Reading a nanobody interface on ribose-5-phosphate isomerase, one mutation at a time

An aspartate is the first thing to notice about this site. It sits on a helix among other acids, close to a greasy patch, so a binder has to satisfy charge and oil side by side. The target is ribose-5-phosphate isomerase from Clostridium, and the sequence shown may be only one domain of it. The binder is a nanobody, a single antibody domain that makes contact through three loops (CDR1, CDR2 and CDR3) and some of its framework.

Target sequence: MKQDALDDLLEFVLGINGMSLEDMVDFLRKKENLYMLILIMKDYHFLHDKRVKEILGEHNKNINSTLRKAEEKILINSSFREKYFRIDEKIKKII
Starting nanobody: EVQLVESGGGVVQPGGSLRLSCVASRISVSSTAIAWYRQTPGNQRDWLATIYRKGVIFYADSVKGRFTVSRDNAKNTVYLQMNSLRPEDTALYYCRDSKYGYWGQGTLVTVSS

Predicted structure:
């Protein structure tokens, strides 16, 4: 159940960004993508899942500061906030 | 152990249609999301569409309106109906499961006059 939801969520993230799992390292080098993924995983309670930690890799070192920056971006950047809500709306239909 | 097998590829003229099949073994297509991708030589795999466990389907903008996904649980198969095919749709088509991350071997679609 919870792992099934994470499976679908990860496949959704890969699909909407047109990538396979091996492309995730380069994808997360862009801060907007990293912030979006971290916010989603936090909101759905997967931020500490083993697979999510593997995907985040080096970014785990600074996860708390990165999360704070992502939360700040959601508050002050309306374009980023609208993108988050559009993605979240789709996630709610699949899990 | 889990196996996905694509079939239904072939040669078709522009404007034509094909239906691809993704037959799963040792996993139920209703217990996982199944996604369709395609790949041309030297390029990354392009995502096309995903059908999720609950039956919701999302499509890439590039194929919306031309491609349709469906699922037959009794045959343990997911289909990709491709209509109004164009030369740029020429590619190796794959399916993938979200639960274990297996890929099929691919089925070749060639669209040429």
């Amino acid at each position: 159940m919870k792992q099934d939801a994470l499976d679908d969520l990860l496949e959704f993230v890969l699909g909407i960004n047109g990538m396979s799992l091996e492309d995730m390292v380069d994808f997360l080098r862009k801060k907007e993508n990293l912030y979006m993924l971290i916010l989603i995983m936090k909101d759905y309670h997967f931020l500490h899942d083993k697979r999510v930690k593997e995907i985040l890799g080096e970014h785990n070192k600074n996860i708390n500061s990165t999360l704070r920056k992502a939360e700040e971006k959601i508050l002050i950047n309306s374009s980023f906030r609208e993108k988050y809500f559009r993605i979240d709306e789709k996630i709610k239909k699949i899990i | 152990e889990v196996q996905l097998v694509e079939s239904g590829g072939g040669v078709v003229q522009p404007g034509g249609s094909l239906r691809l099949s993704c037959v799963a073994s040792r996993i139920s297509v209703s217990s996982t999301a199944i996604a369709w991708y395609r790949q041309t030589p030297g390029n990354q795999r392009d995502w096309l569409a995903t059908i999720y466990r609950k039956g919701v389907i999302f499509y890439a903008d590039s194929v919306k309106g031309r491609f349709t996904v469906s699922r037959d649980n009794a045959k343990n198969t997911v289909y990709l109906q491709m209509n109004s095919l164009r030369p740029e749709d020429t590619a190796l088509y794959y399916c993938r499961d979200s639960k274990y991350g297996y890929w099929g071997q691919g089925t070749l679609v060639t669209v040429s006059s």

Numbering runs sequentially along each chain, so it does not follow antibody schemes. No one has measured any of this binding: the structures and the verdicts alike are computed.

The aspartate is the target's D8. Its acidic neighbors are D4, D7 and E11, and the greasy patch includes F12, I16 and I94. In the starting nanobody, CDR2 does much of the work. R53 forms a salt bridge with D8, Y52 lies against D8, F12 and I94, V56 against K93 and I94, and F58 against F12, K90 and I94. K54 hydrogen-bonds to the backbone of I95. From CDR3, R96 pairs with E11, while S98 touches D7 and E11 and hydrogen-bonds to D8. In the framework, W47 covers G15 and I16, and Q44 hydrogen-bonds to D23.

Each mutant below is built on the incumbent, the best design so far, and replaces it only if it ranks better. Try to guess each answer before reading it.

Q: The first mutant is A33S/I57S. The binder's A33, in CDR1, only grazes D8, and I57, in CDR2, has no steady contact with the target. What does adding two hydroxyls do?

A: Predicted affinity stays about level, and the incumbent stands. S33 now hydrogen-bonds to D8, but S98 loses its own hydrogen bond to that residue, and S57 still touches nothing steadily. One polar contact with D8 probably just stands in for another.

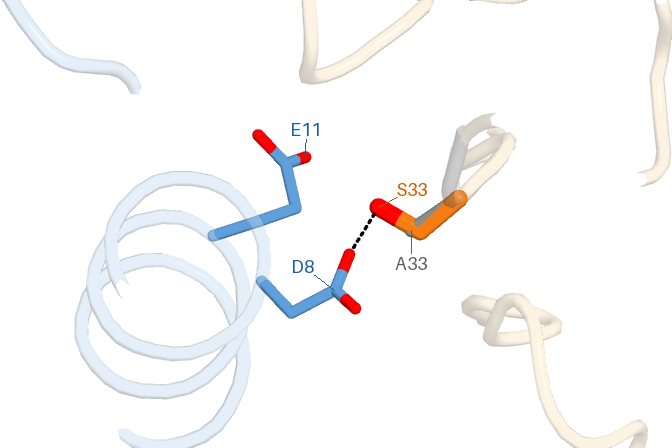
Close-up of A33S near the target's D8 and E11, with the old side chain gray, the new one orange and the target blue. The close-ups each come from a single predicted structure, whose polar contacts are dashed; the text follows the consensus of the predictions, so the two can differ.

Q: S98N alters the CDR3 serine that lies against D7 and E11 and hydrogen-bonds to D8. Does a larger polar side chain serve better here?

A: The mutant ranks worse, so S98 stays. N98 keeps its contact with E11 and hydrogen-bonds to the backbone of D7, but the bond to D8 is gone, and R53 no longer rests against D8. The extra bulk of asparagine may disturb this crowded acidic corner.

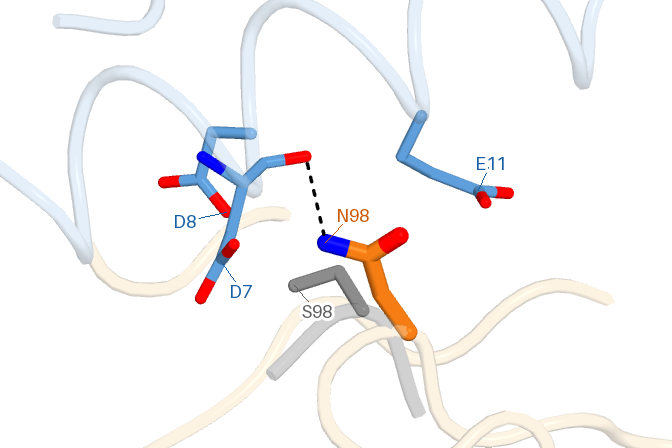
Close-up of S98N beside the target's D7, D8 and E11.

Q: F58Y adds a single hydroxyl to a CDR2 ring that sits against F12, K90 and I94. Is a polar group welcome at the edge of a greasy contact?

A: The mutation is predicted to strengthen binding, and Y58 is carried forward. The ring keeps all its neighbors, and its side chain gains a hydrogen bond to the backbone of K90. The likely reason is that tyrosine keeps the aromatic surface and adds a polar contact.

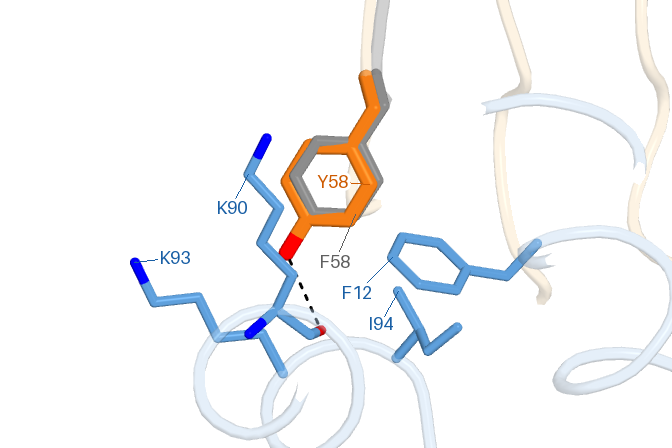
Close-up of F58Y with the target's F12, K90, K93 and I94.

Q: G101N puts a side chain on a CDR3 glycine that has no steady contact with the target. Can it find a partner?

A: Hardly: the mutant ranks about the same, and the incumbent keeps G101. N101 only brushes L21, while S98 loses its contact with D7 and its hydrogen bond to D8. A polar side chain probably gains little from a leucine.

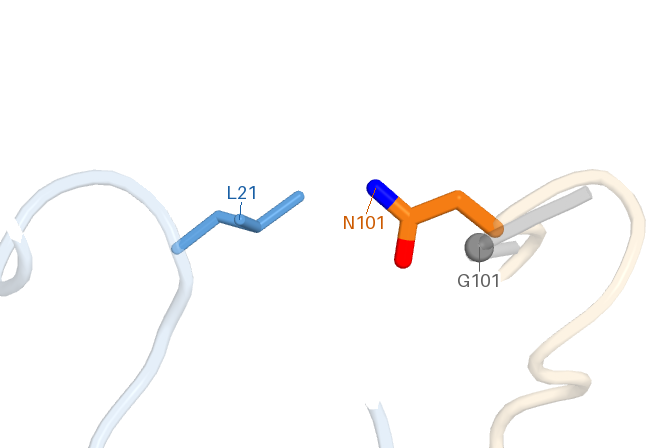
Close-up of G101N near the target's L21.

Q: T50D/R53K changes two CDR2 positions. T50 grazes E11, while R53 lies against D4 and D8 and forms a salt bridge with D8. What happens when one position turns acidic and the other stays basic?

A: The modelled interaction becomes far weaker, and neither mutation is kept. K53 still pairs with D8 and hydrogen-bonds to the backbone of D4, whereas D50 places a negative charge near E11. Y37 and W103 even pick up contacts around M19 and S20. Repulsion between like charges is a plausible cause, though the pair was not separated.

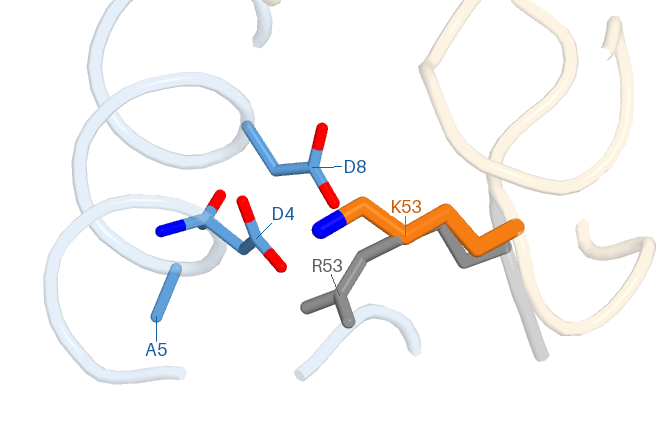
Close-up of R53K with the target's D4, A5 and D8.

Q: A33S returns, now alone and on the incumbent with Y58. A33 grazes D8 and E11. Does the serine do more without its former partner?

A: No real change: predicted affinity is about the same, and A33 remains. S33 hydrogen-bonds to D8, and Y37 gains a hydrogen bond to E11. The contacts do not explain why these additions bring no benefit.

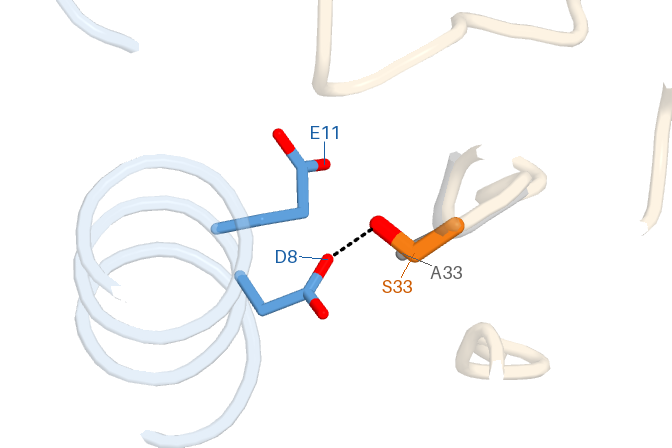
Close-up of A33S beside the target's D8 and E11.

Q: Y52N replaces the CDR2 tyrosine that lies against D8, F12 and I94. Can a small polar side chain hold that spot?

A: This mutant ranks far worse, and Y52 stays. The model no longer settles on a trustworthy placement, so there are no new contacts to read. Asparagine lacks the aromatic surface that tyrosine offers F12 and I94, which probably matters here.

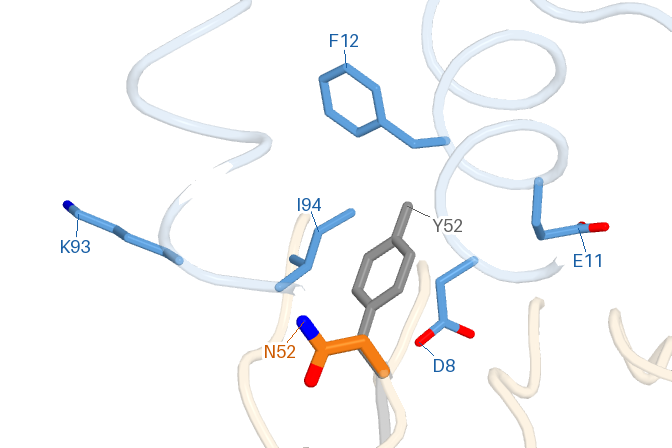
Close-up of Y52N, with the mutant laid onto the incumbent's pose, near the target's F12 and I94.

Q: S98V takes the CDR3 serine, with its contacts to D7 and E11 and its hydrogen bond to D8, and makes it greasy. Is that sensible so close to acids?

A: The mutation is predicted to boost binding, and V98 joins the incumbent. The nanobody shifts, and V98 now rests against E11, L14 and G15. A33 makes a backbone hydrogen bond to E11, and the side chain of Y37 bonds to the backbone of G15. In exchange, R96 loses its salt bridge with E11, and Y52 and R53 lose their packing against D8. Valine is probably a better match than serine for the greasy surface of L14.

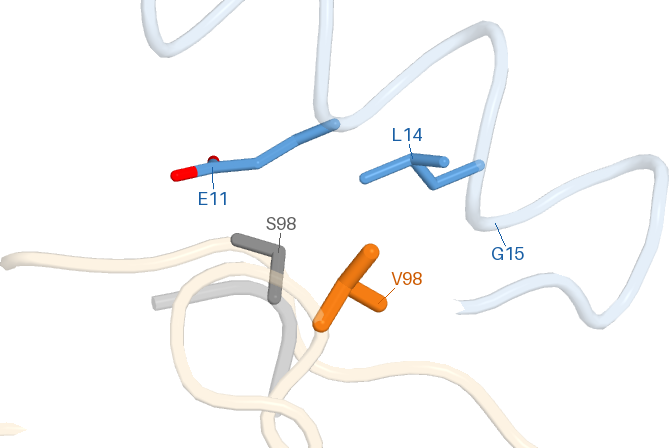
Close-up of S98V, with the old binder laid onto the new pose, beside the target's E11, L14 and G15.

Q: Y52P/R53S alters two CDR2 neighbors. Y52 now covers F12 and I94, while R53 touches D4 and pairs with D8. What remains if both side chains shrink?

A: Predicted affinity drops steeply, and the incumbent keeps both residues. No reliable pose emerges. The mutant gives up an aromatic ring and a positive charge together, so either loss could be to blame.

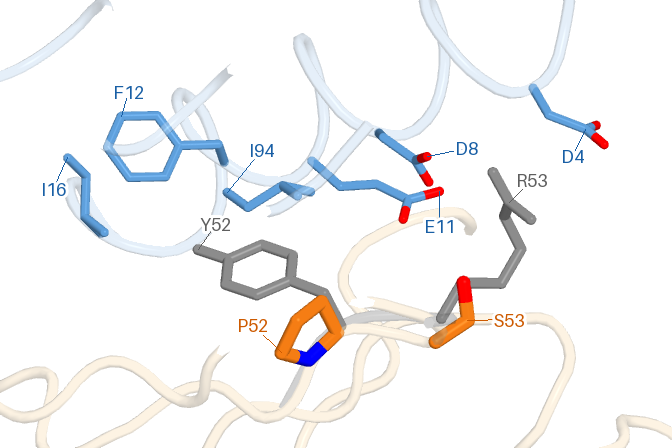
Close-up of Y52P/R53S, with the mutant laid onto the incumbent's pose, near the target's D4, D8, F12 and I94.

Q: R96L/K99Y removes two positive charges from CDR3. R96 hydrogen-bonds to the backbone of M19, and K99 forms a salt bridge with D7 and lies against E11. Can greasy and aromatic side chains take over?

A: The mutant is predicted to bind much more weakly, so R96 and K99 stay. Again the model finds no dependable placement. Losing positive charge beside D7 and E11 is a likely cost, but the shares of the two mutations cannot be told apart.

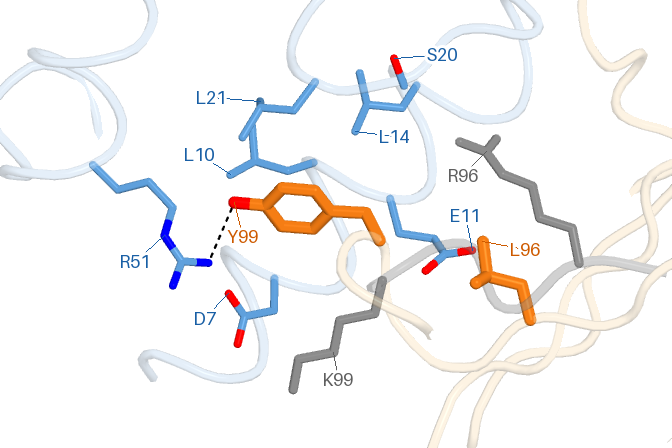
Close-up of R96L/K99Y near the target's D7, E11, L14 and L21.

Q: R53H/K54I tests the basic pair in CDR2. R53 touches D4 and pairs with D8, while K54 lies against I95 and hydrogen-bonds to its backbone. Does the site need both?

A: The mutant ranks far below the incumbent, which is unchanged. The prediction gives no pose worth reading. Positive charge facing D4 and D8 is reduced, a probable factor, yet K54I changes at the same time and may contribute.

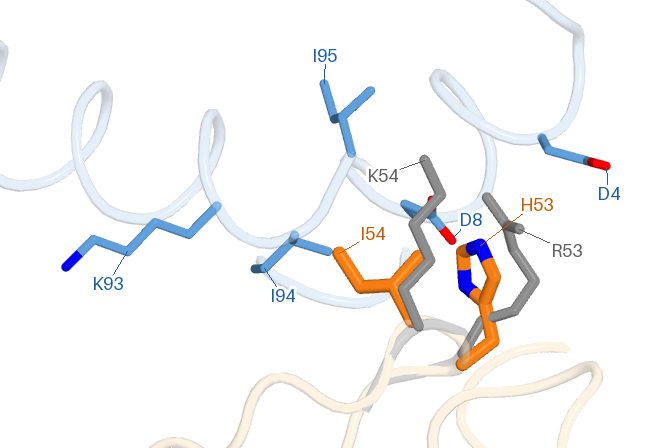
Close-up of R53H/K54I, with the mutant laid onto the incumbent's pose, near the target's D4, D8 and I95.

Q: A33S comes up once more, this time beside V98. A33 now makes a backbone hydrogen bond to E11 and rests against it. Does the new setting alter the answer?

A: It does: the mutation is predicted to diminish binding, and A33 is retained. The pose shifts as S33 hydrogen-bonds to D8. Y37 turns to E11, giving up G15 and G18, and R96 lets go of the M19 backbone, although R53 gains a salt bridge with D4. The added polar group probably favors a different arrangement from the one that came with V98.

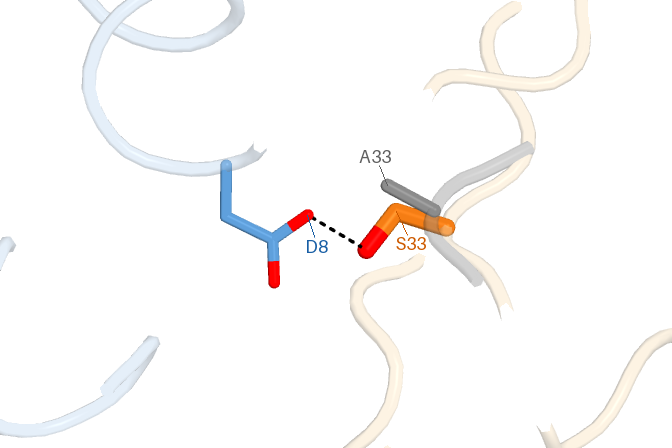
Close-up of A33S, with the old binder laid onto the new pose, beside the target's D8.

Q: V56L enlarges a CDR2 side chain that lies against K93 and I94. Does more greasy surface help?

A: The modelled interaction gets much weaker, and V56 stays. L56 touches the same residues, but the pose shifts: A33 loses its backbone bond to E11, and Y37 swaps the backbone of G15 for that of M19. Leucine's extra size may push the loop out of place.

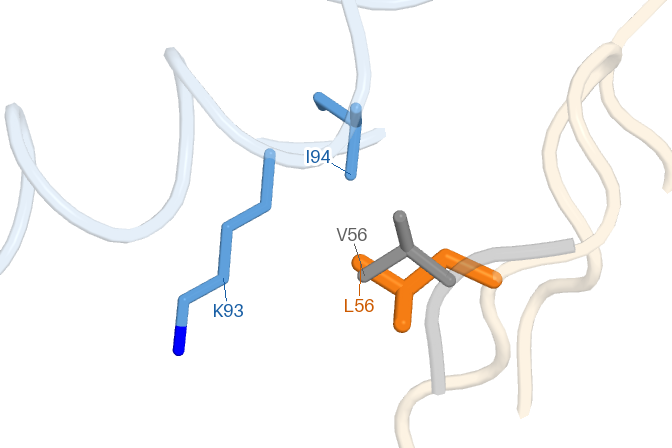
Close-up of V56L with the target's K93 and I94.

Q: S28T/G101N pairs a CDR1 mutation with a CDR3 one. Neither S28 nor G101 has a steady contact with the target. Can changes at such quiet positions matter?

A: The mutant ranks better, and both mutations are carried forward. T28 still makes no steady contact, and N101 merely skims S20. Elsewhere, R96 gains a hydrogen bond to the backbone of L14. The contacts do not show how the mutations bring this about, and credit cannot be divided. G101N alone was neutral earlier, but on a different incumbent.

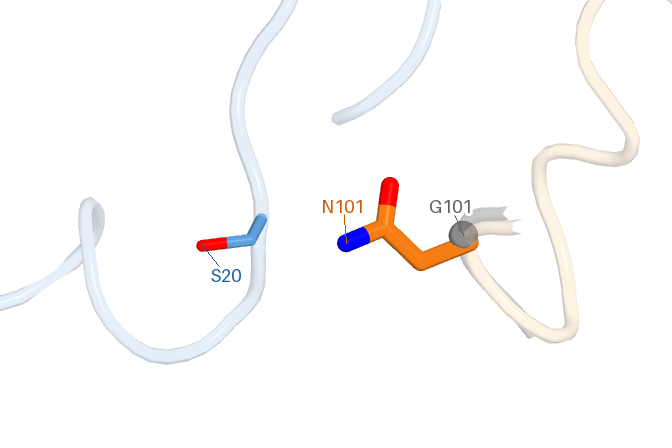
Close-up of G101N near the target's S20.

Q: Y52W keeps an aromatic ring in CDR2 but makes it bigger. Y52 lies against F12 and I94. Is a larger ring an advantage?

A: Predicted affinity falls a long way, and Y52 holds its place. W52 touches D8 as well as F12 and I94, but Y58 loses its contact with F12. Tryptophan is probably too bulky to share this patch with Y58.

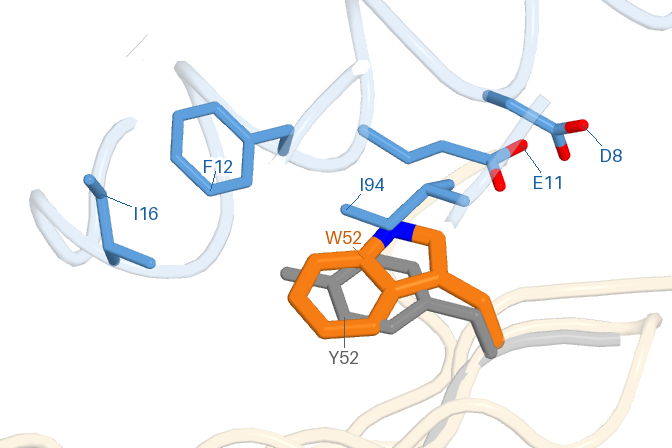
Close-up of Y52W beside the target's D8, F12 and I94.

Q: Y52V/R53H pairs a smaller greasy side chain with a weaker base. Y52 covers F12 and I94, and R53 touches D4 and pairs with D8. Is greasiness alone enough at position 52?

A: The mutant ranks far worse, and the incumbent survives intact. No pose can be trusted. Valine is greasy but lacks tyrosine's ring, a likely handicap, though R53H may share the blame.

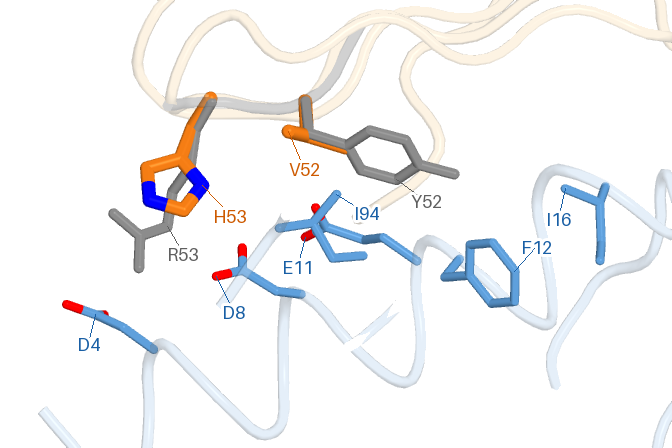
Close-up of Y52V/R53H, with the mutant laid onto the incumbent's pose, near the target's D4, D8, F12 and I94.

Q: N101L puts a greasy side chain at the CDR3 position where N101 just skims S20. With L21 nearby, does it find a foothold?

A: It does, yet the mutation is predicted to weaken binding greatly, and N101 stays. L101 rests against L21 and Y52 regains D8, but the pose shifts. The backbone bond from A33 to E11 disappears, as do the bonds from Y37 and R96 to the backbones of G15 and L14. The new greasy contact probably does not repay those losses.

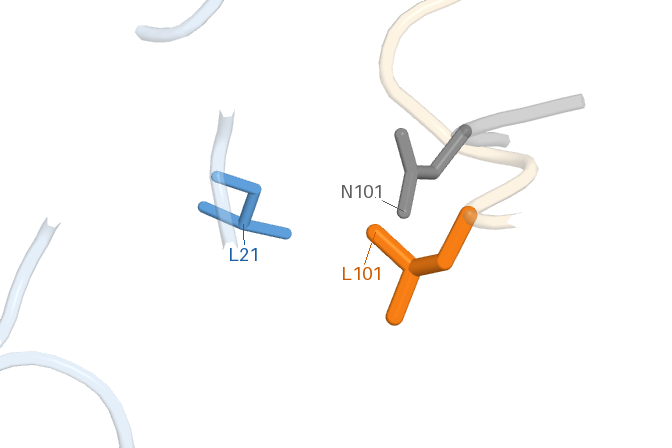
Close-up of N101L, with the old binder laid onto the new pose, beside the target's L21.

The best design overall is therefore the S28T/G101N mutant, which also carries F58Y and S98V. It ranks far better than the starting nanobody, and its modelled interface is a confident one.

Final nanobody: EVQLVESGGGVVQPGGSLRLSCVASRITVSSTAIAWYRQTPGNQRDWLATIYRKGVIYYADSVKGRFTVSRDNAKNTVYLQMNSLRPEDTALYYCRDVKYNYWGQGTLVTVSS

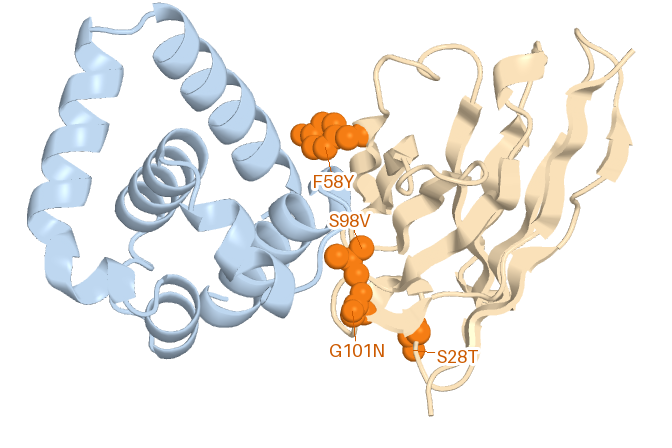
The whole final complex, with the target pale blue, the binder pale orange and the side chains that differ from the start shown as orange spheres.

What does this target want from a binder? The predictions favor aromatic side chains of the right size over F12 and I94. Tyrosine does best at position 52, where asparagine and tryptophan each fail alone, and at 58 its hydroxyl also reaches the backbone of K90. Position 56 favors compact valine over leucine. At position 98, valine suits E11, L14 and G15 better than serine does, and asparagine ranked below serine.

Around D4, D7, D8 and E11, the predictions favor keeping the positive side chains R53, R96 and K99, with K54 reaching I95. This advice is less certain, because those residues changed only in pairs. An acid at position 50 looks risky for the same charge reason, with the same doubt. Alanine at 33 is the safer choice: serine never helped, and it hurt once V98 was present. At 101, asparagine is acceptable and leucine is best avoided, while the value of T28 remains unresolved. W47 and Y37 were never mutated, so their contacts with G15, I16 and G18 are simply worth preserving. Above all, a new contact is no gain if it shifts the pose and costs the others.